# Tuning a nanobody against a Eubacteriales DNA-packaging protein

The site on this DNA-packaging protein from Eubacteriales posed a problem of mixed chemistry. Its helices placed acidic side chains near aromatic ones, with largely polar loops alongside. A binder had to repay the cost of stripping water from charged groups while also fitting against greasy surfaces.

Target sequence, possibly a single domain of the protein: MSQVEDIRRALRISNDSLDDEIRDTIDAAVLDLRTAGAGRGDVDALTRMAVKLYARWQFDYRGKGEQYRQAYESLKAALSLCPEYREDDGDG

Starting nanobody (VHH): QVQLVESGGGLVQAEGSLRLSCLVSGDTSNYIFLGWYRQAPGKQREFVARINRSGSTLYADSVRGRFTISKDNSKKTLYLQMGSLQPEDTAVYYCRLSSNGSYWGQGTQVTVSS

Computed backbone of the complex, before any changes:
């Protein structure tokens, strides 16, 4: 299942009419994580969770976008401090 | 039913500026995004910028730092302030409202001469 399909399901969207928005949202989330120094985690469970939170924030999922923004920012901050997820710190 | 009408396009020299407007009418109580897309001759329509109901914005990398999207809820108007325009920005610009489906305007031509 593609990441677009995963996010579409997480947003409870039943057709592909917003797939372009979803794809752009995924790309933006990945870039934002990389910019924050949290891009090392590749496609793992925590990175996928961060992208899902970002998408729910951006789409204002069920009117709860601000809650998802706060959750996203918290996870991003935690990942940027974790040695396993830092792009510029490797094992240091 | 939703209608979108773009305006503000025109001919401008490189490094110039333009401000596009999109008047939104009809039932907009449940939209997710308002956004701008563009299509150059012979190319696919591409994303430019969008704003959600709470004011969060997203930009294509090619326009980040040069374009600013905003909305005025009282005037039901979406704006795109375009600065530092280059010939590569030449395109028809479309306003889009995204909801359970999507709605498009008819487009406004922006031409940037070198």
């Amino acid at each position: 299942m593609s990441q677009v399909e995963d996010i579409r399901r997480a947003l409870r969207i039943s057709n592909d009419s917003l797939d372009d928005e979803i794809r752009d949202t995924i790309d933006a989330a990945v870039l934002d994580l990389r910019t924050a120094g949290a891009g090392r985690g590749d496609v793992d469970a925590l990175t996928r969770m961060a992208v899902k939170l970002y998408a729910r924030w951006q789409f204002d999922y069920r009117g709860k976008g601000e809650q998802y923004r706060q959750a996203y920012e918290s996870l991003k901050a935690a990942l940027s401090l974790c040695p396993e997820y830092r792009e510029d710190d490797g094992d240091g | 039913q939703v209608q979108l009408v773009e305006s503000g396009g025109g001919l401008v020299q490189a490094e110039g500026s333009l401000r596009l407007s999109c008047l939104v009418s009809g039932d907009t109580s449940n939209y997710i995004f308002l956004g701008w897309y563009r299509q150059a001759p012979g190319k696919q329509r591409e994303f430019v910028a969008r704003i959600n109901r709470s004011g969060s914005t997203l930009y294509a990398d090619s326009v980040r730092g040069r374009f600013t999207i905003s909305k005025d809820n009282s005037k039901k108007t979406l704006y795109l302030q375009m600065g530092s325009l280059q010939p590569e920005d030449t395109a028809v610009y479309y306003c889009r409202l995204s909801s359970n489906g999507s709605y498009w305007g008819q487009g406004t031509q922006v031409t940037v001469s070198s």

All structures and binding outcomes here were computed, and none was tested by experiment. Numbering runs sequentially along each chain, without an antibody scheme.

At the start, the binder's CDR1 lay against target Phe59, its CDR2 reached Thr25, Ala28, Trp57 and Gln58, and all three of its CDR loops met Glu21. This design served as the first lead, and each variant was built from and compared with the current lead.

## 1. Binder positions 58 and 96

With phenylalanine in place of Leu58 and glutamate in place of Arg96, predicted affinity decreased sharply. The model could not place the variant reliably. In CDR2, Leu58 had rested on target Ala28, while Arg96 in CDR3 had formed a salt bridge with target Glu21. Setting one carboxylate opposite another probably hurt, though the two mutations were not separated.

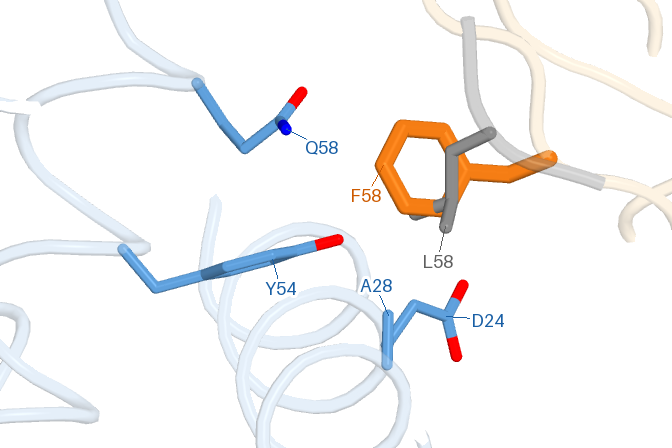
Phenylalanine in place of binder Leu58 near target Asp24, Ala28, Tyr54 and Gln58, with the old side chain gray, the new one orange and target residues blue. Only one of the repeated predictions is pictured each time, with dashes for its possible hydrogen bonds; the discussion ignores those that don't recur across predictions.

## 2. Binder positions 33, 58 and 98

Tryptophan in place of Phe33, serine in place of Leu58 and threonine in place of Ser98 made the nanobody much less likely to bind, by the model. No dependable pose emerged. Phe33 in CDR1 had fitted against target Glu21, Gln58 and Phe59, and Ser98 in CDR3 had hydrogen-bonded to Glu21. Crowding there, or lost nonpolar contact with target Ala28, could have been responsible.

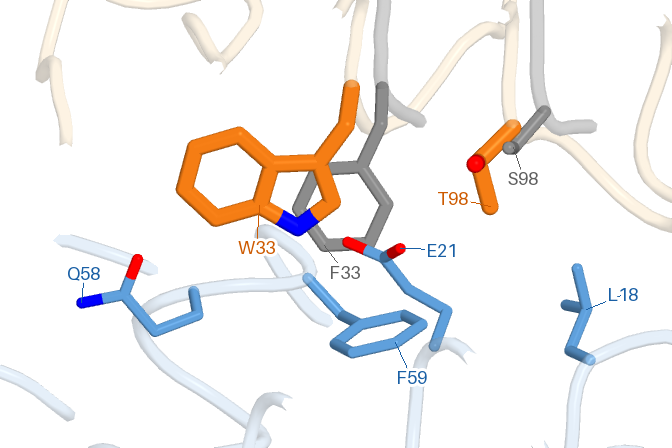
Tryptophan in place of binder Phe33 and threonine in place of Ser98, with target Leu18, Glu21, Gln58 and Phe59.

## 3. Binder position 100

Methionine in place of Asn100 left predicted affinity about level. The CDR3 asparagine had only grazed target Asn15 and Ser17, and methionine grazed Ser17 alone. Neither seemed engaged enough to matter, and the starting design remained the current lead.

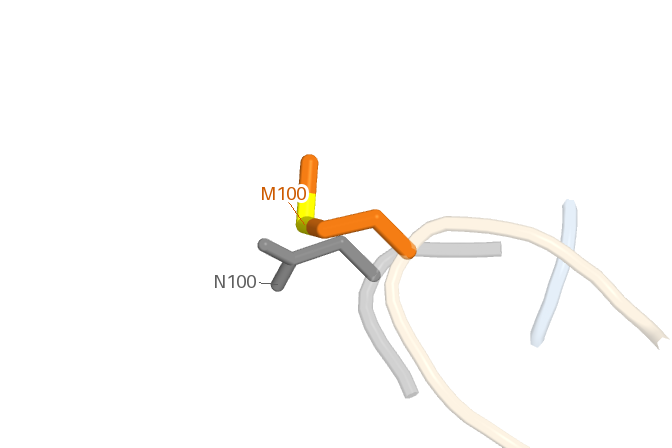
Methionine in place of binder Asn100, with no target residue near enough to draw.

## 4. Binder positions 100 and 101

The variant with glycine in place of Asn100 and threonine in place of Gly101 came out behind in the prediction. The backbone of Gly100 gained a hydrogen bond to target Ser17, which position 101 still only brushed. Binder Tyr37 also gained one to target Asp24. These added contacts did not explain the decline.

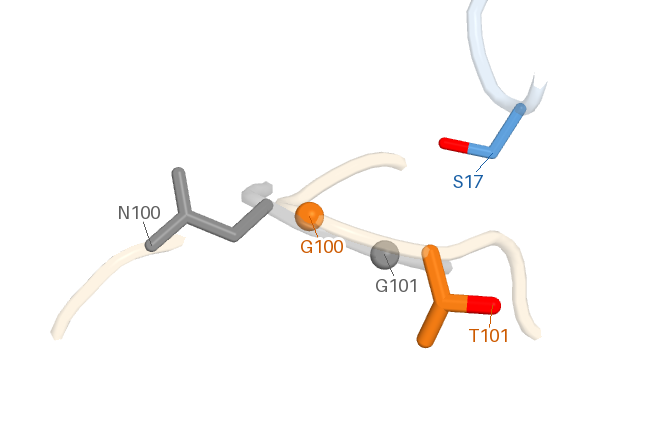
Glycine in place of binder Asn100 and threonine in place of Gly101, beside target Ser17.

## 5. Binder positions 54 and 102

Alanine in place of Ser54, together with proline in place of Ser102, was predicted to boost binding. Neither serine had made steady contact. Now Ala54 in CDR2 lightly touched target Asp60, and Pro102 in CDR3 skimmed target Ser17. Binder Tyr37 hydrogen-bonded to target Asp24, but it had also done so in the losing variant 4. Proline may have steadied its loop, although neither mutation was tested alone. Both entered the current lead.

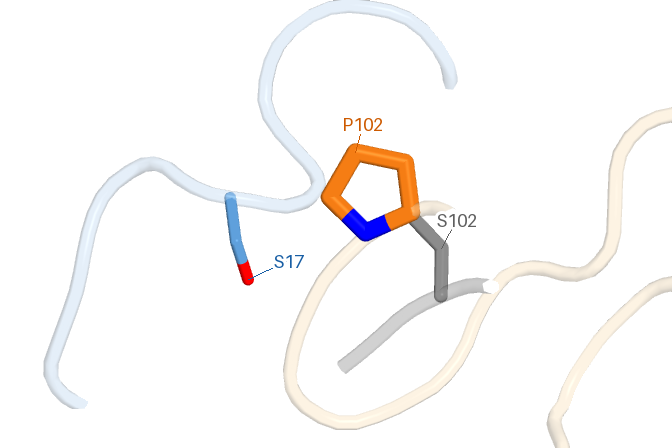
Proline in place of binder Ser102, beside target Ser17.

## 6. Binder position 50

Asparagine in place of Arg50 was expected to give a far weaker binder. The model found no convincing arrangement for the complex. This CDR2 arginine had hydrogen-bonded to target Thr25 and the backbone of Glu21. Asparagine presumably lacked the reach for those bonds, and it removed a positive charge from an acidic neighborhood.

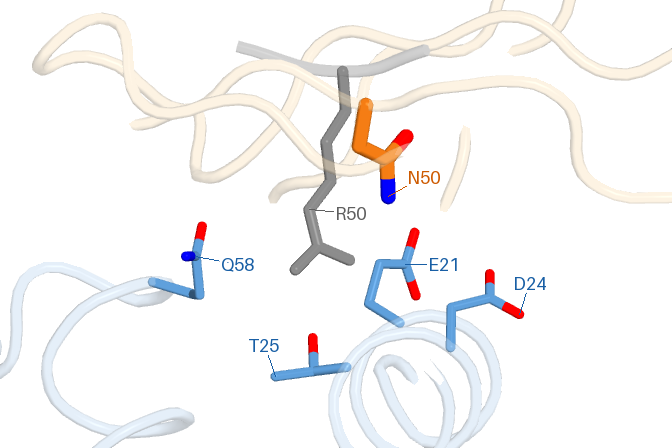
Asparagine in place of binder Arg50, with target Glu21, Asp24, Thr25 and Gln58.

## 7. Binder position 33

Predicted affinity fell steeply with tyrosine in place of Phe33. Adding a single hydroxyl left the binder without a reliable pose. The plain ring had nestled among target Glu21, Gln58 and Phe59, a space that probably offered the hydroxyl too little room or no suitable partner.

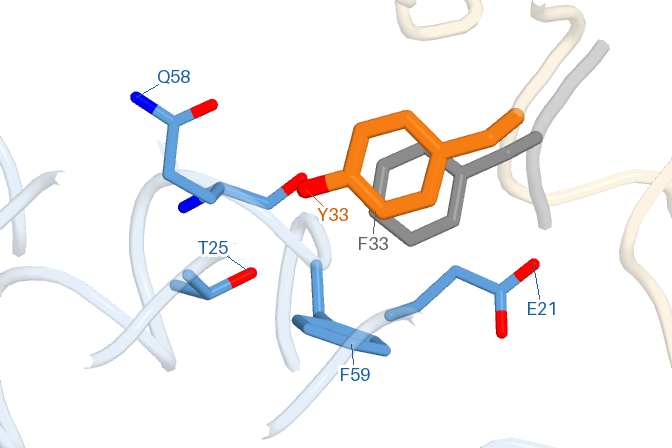
Tyrosine in place of binder Phe33, with target Glu21, Thr25, Gln58 and Phe59.

## 8. Binder position 99

Tyrosine in place of Ser99 was predicted to diminish binding. The CDR3 serine had sat at the fringe of target Ser17 and Leu18, and tyrosine kept only a glancing contact with Leu18. The ring apparently added bulk without finding a surface to cover.

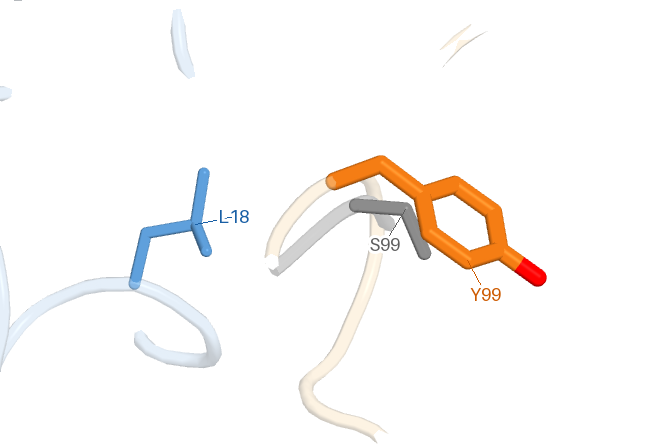
Tyrosine in place of binder Ser99, beside target Leu18.

## 9. Binder positions 54, 58 and 101

Serine in place of Ala54, phenylalanine in place of Leu58 and threonine in place of Gly101 together decreased predicted affinity. Position 54 still skimmed target Asp60, while position 101 lost its faint contact with target Ser17. Binder Phe58 leaned on target Trp57 and Gln58 rather than Ala28.

Binder Arg50 traded its hydrogen bonds to target Glu21 and Thr25 for a salt bridge with Asp24, and framework Phe47 lost its packing against that aspartate. The larger side chain at 58 may have disturbed this region, but it was not tested alone.

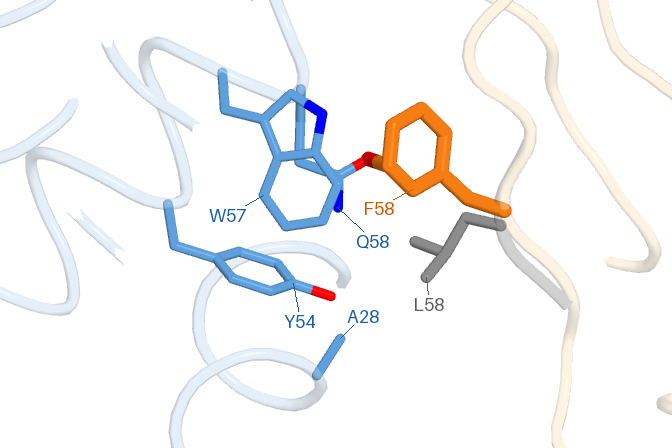
Phenylalanine in place of binder Leu58, with target Ala28, Tyr54, Trp57 and Gln58.

## 10. Binder positions 56, 96 and 100

A variant with threonine in place of Ser56, lysine in place of Arg96 and methionine in place of Asn100 was expected to be a stronger binder. In the current lead, Ser56 of CDR2 had only brushed target Trp57. Threonine, with its extra methyl group, packed against it. Lys96 kept the salt bridge to target Glu21 but dropped one that arginine had made to Asp20. Met100 retained a backbone hydrogen bond to target Ser17 and added contact with Ile13.

Better nonpolar packing was a plausible cause, though methionine alone had made no difference in variant 3. All three mutations were carried forward.

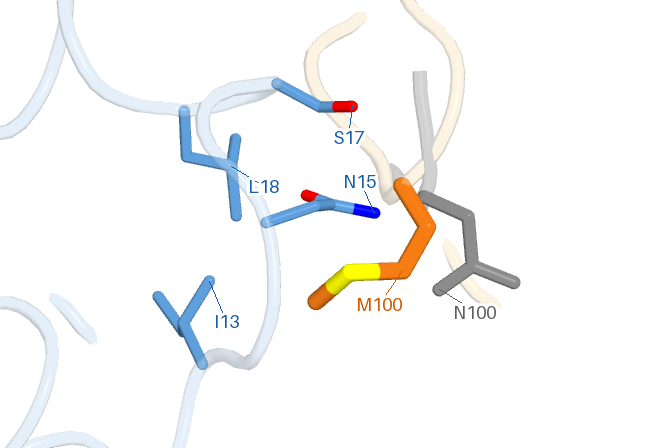
Methionine in place of binder Asn100, with target Ile13, Asn15, Ser17 and Leu18.

## 11. Binder position 54

With glutamate in place of Ala54, the design came out far behind in the prediction. The binder shifted on the target, and Glu54 made no steady contact. Alanine had lain just within reach of target Asp60, so repulsion between the carboxylates, or simply the added size, may have driven the move.

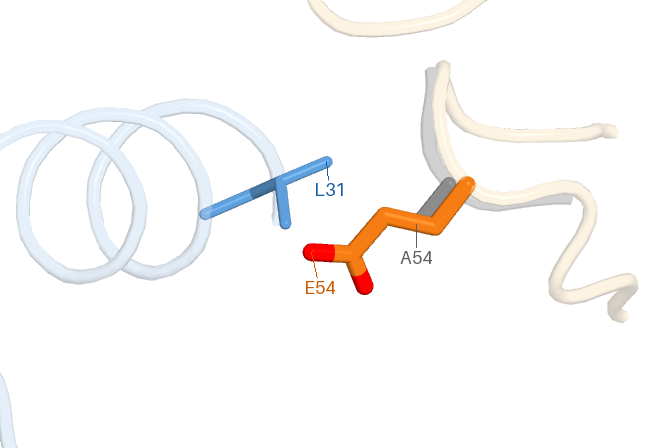
Glutamate in place of binder Ala54, with target Leu31 drawn and the earlier binder overlaid on the variant's pose.

## 12. Binder positions 54 and 98

Valine in place of Ala54 and threonine in place of Ser98 were predicted to diminish binding greatly. Val54 pressed against target Asp60, and Thr98 kept serine's contacts with target Glu21 while adding Leu18. However, binder Ile32 lost its packing against target Phe59. Either branched side chain might have nudged CDR1 away from that ring.

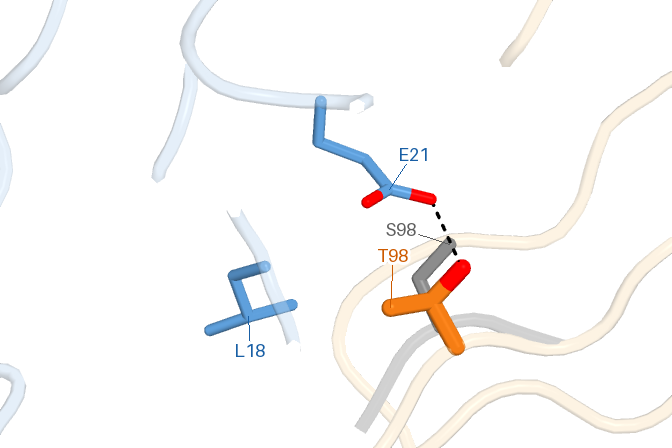
Threonine in place of binder Ser98, with target Leu18 and Glu21.

## 13. Binder position 101

Predicted affinity increased with threonine in place of Gly101. Neither residue made steady contact with the target, but neighboring Met100 gained packing against target Ser14 and Asn15 and a backbone hydrogen bond to Asn15. Threonine, being less flexible than glycine, may have held CDR3 against this target loop.

The same mutation had been part of the losing variants 4 and 9, where other changes accompanied it and methionine was absent from position 100. This time it joined the current lead.

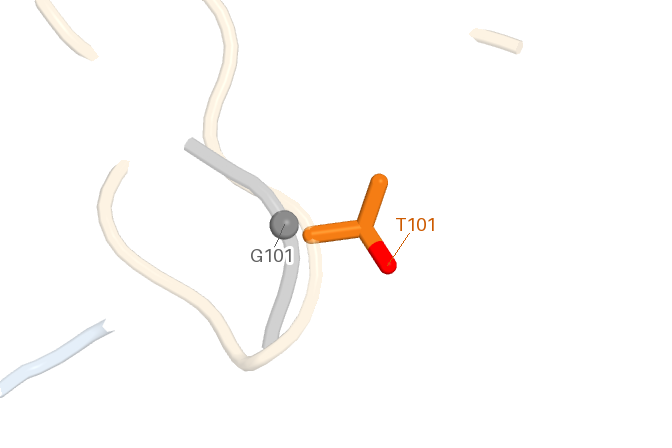
Threonine in place of binder Gly101, with no target residue close enough to show.

## 14. Binder positions 33, 56 and 98

The model rated binding far less likely with glycine in place of Phe33, glycine in place of Thr56 and aspartate in place of Ser98. It settled on no trustworthy pose. The glycines removed side chains that had covered target Phe59 and Trp57, while aspartate put a negative charge where serine had bonded to target Glu21. Any of these could have been costly.

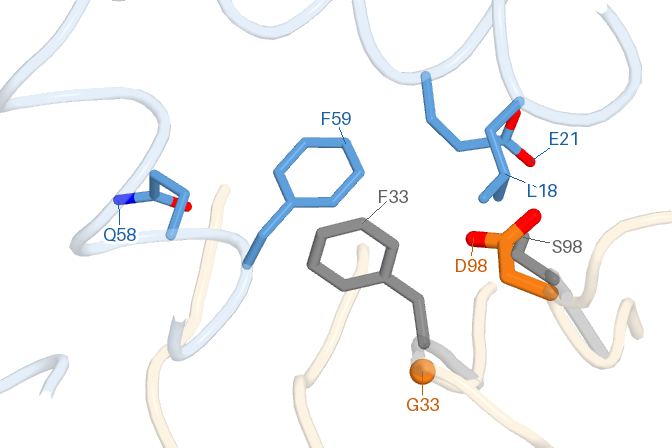
Glycine in place of binder Phe33 and aspartate in place of Ser98, overlaid on the earlier design's pose with target Leu18, Glu21, Gln58 and Phe59.

## 15. Binder position 100

Threonine in place of Met100 came out roughly even in the prediction. It gave up contact with target Ile13 and Ser14 but still packed against Asn15 and kept the backbone hydrogen bonds to Asn15 and Ser17. This suggested that methionine's long side chain was dispensable. The current lead kept Met100.

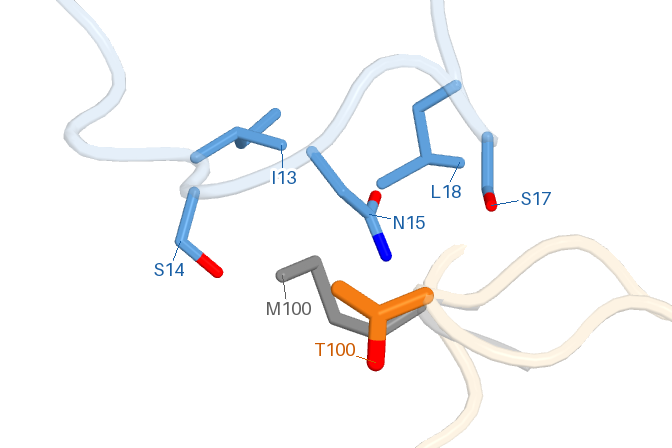
Threonine in place of binder Met100, with target Ile13, Ser14, Asn15, Ser17 and Leu18.

## 16. Binder positions 56, 57 and 100

Methionine in place of Thr56, asparagine in place of Thr57 and tryptophan in place of Met100 were expected to make a much weaker binder. Met56 still lay against target Trp57, while binder Asn57 lost threonine's slight contact with target Gln58. Trp100 kept only the backbone bond to target Ser17, releasing Ile13, Ser14 and Asn15. Binder Ile32 gained contact with target Leu18. The loosened hold on the target loop may have contributed, though no mutation could be singled out.

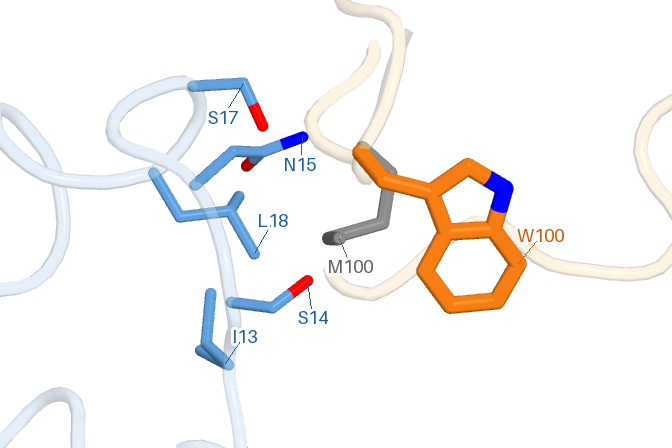
Tryptophan in place of binder Met100, with target Ile13, Ser14, Asn15, Ser17 and Leu18.

## 17. Binder positions 56 and 99

Tyrosine in place of Thr56 with asparagine in place of Ser99 brought a large decrease in predicted affinity. Tyr56 kept contact with target Trp57 and added a hydrogen bond to Glu66, while Asn99, like serine, only skirted target Ser17 and Leu18. Binder Met100 lost its contacts with target Ser14 and Asn15, which may have outweighed the new bond.

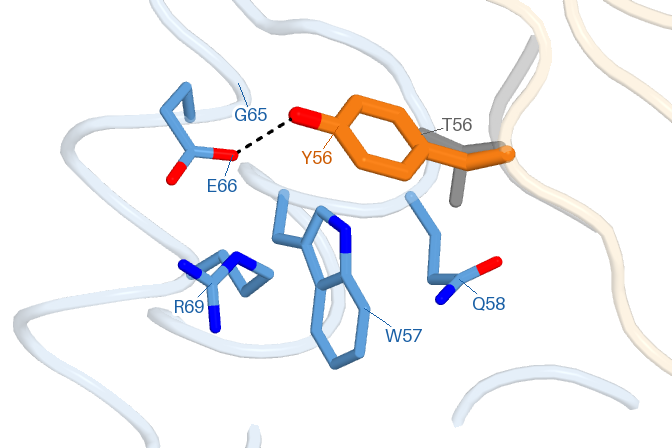
Tyrosine in place of binder Thr56, with target Trp57, Gln58, Gly65, Glu66 and Arg69.

## What the predictions favored

The best design was variant 13, which carried the mutations to Ala54, Thr56, Lys96, Met100, Thr101 and Pro102. It had a confidently modeled interface and was expected to be a far stronger binder than the starting nanobody.

Final sequence: QVQLVESGGGLVQAEGSLRLSCLVSGDTSNYIFLGWYRQAPGKQREFVARINRAGTTLYADSVRGRFTISKDNSKKTLYLQMGSLQPEDTAVYYCKLSSMTPYWGQGTQVTVSS

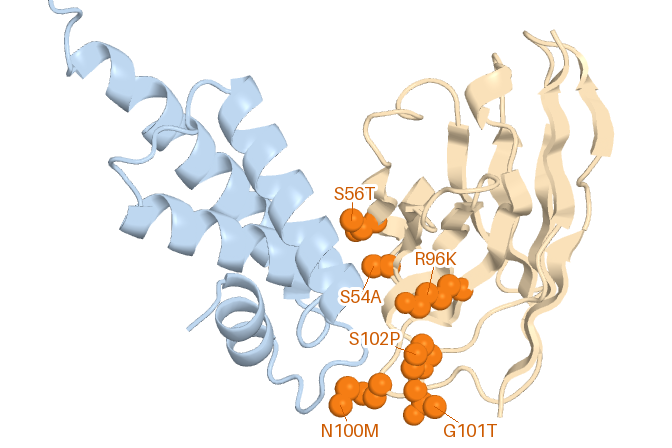
The final complex, with the target pale blue, the binder pale orange and the side chains that differ from the start as orange spheres.

The predictions favored a binder organized around target Glu21. That meant a positive side chain at binder position 96 for the salt bridge, a small hydroxyl-bearing serine at 98, and arginine at 50 to reach the glutamate's backbone and target Thr25. Phenylalanine at 33 fitted among target Glu21, Gln58 and Phe59, and even tyrosine was a poor substitute in the model.

Around this core, binder Ile32 covered target Phe59, Thr56 met Trp57, Leu58 met Ala28, and Asn52 hydrogen-bonded to the backbone of Gln58. From the framework, Phe47 and Asp61 rested against target Asp24 and Leu31. In CDR3, methionine or threonine served at 100, whose backbone bonded to target Asn15 and Ser17, apparently helped by threonine at 101.

The predictions argued against acidic residues facing target Glu21 or Asp60. They also favored small side chains at binder positions 54 and 99 and modest ones at 56, 58 and 100, although much of that evidence came from combined mutations. An added contact was no assurance of better predicted binding, particularly when established ones were lost.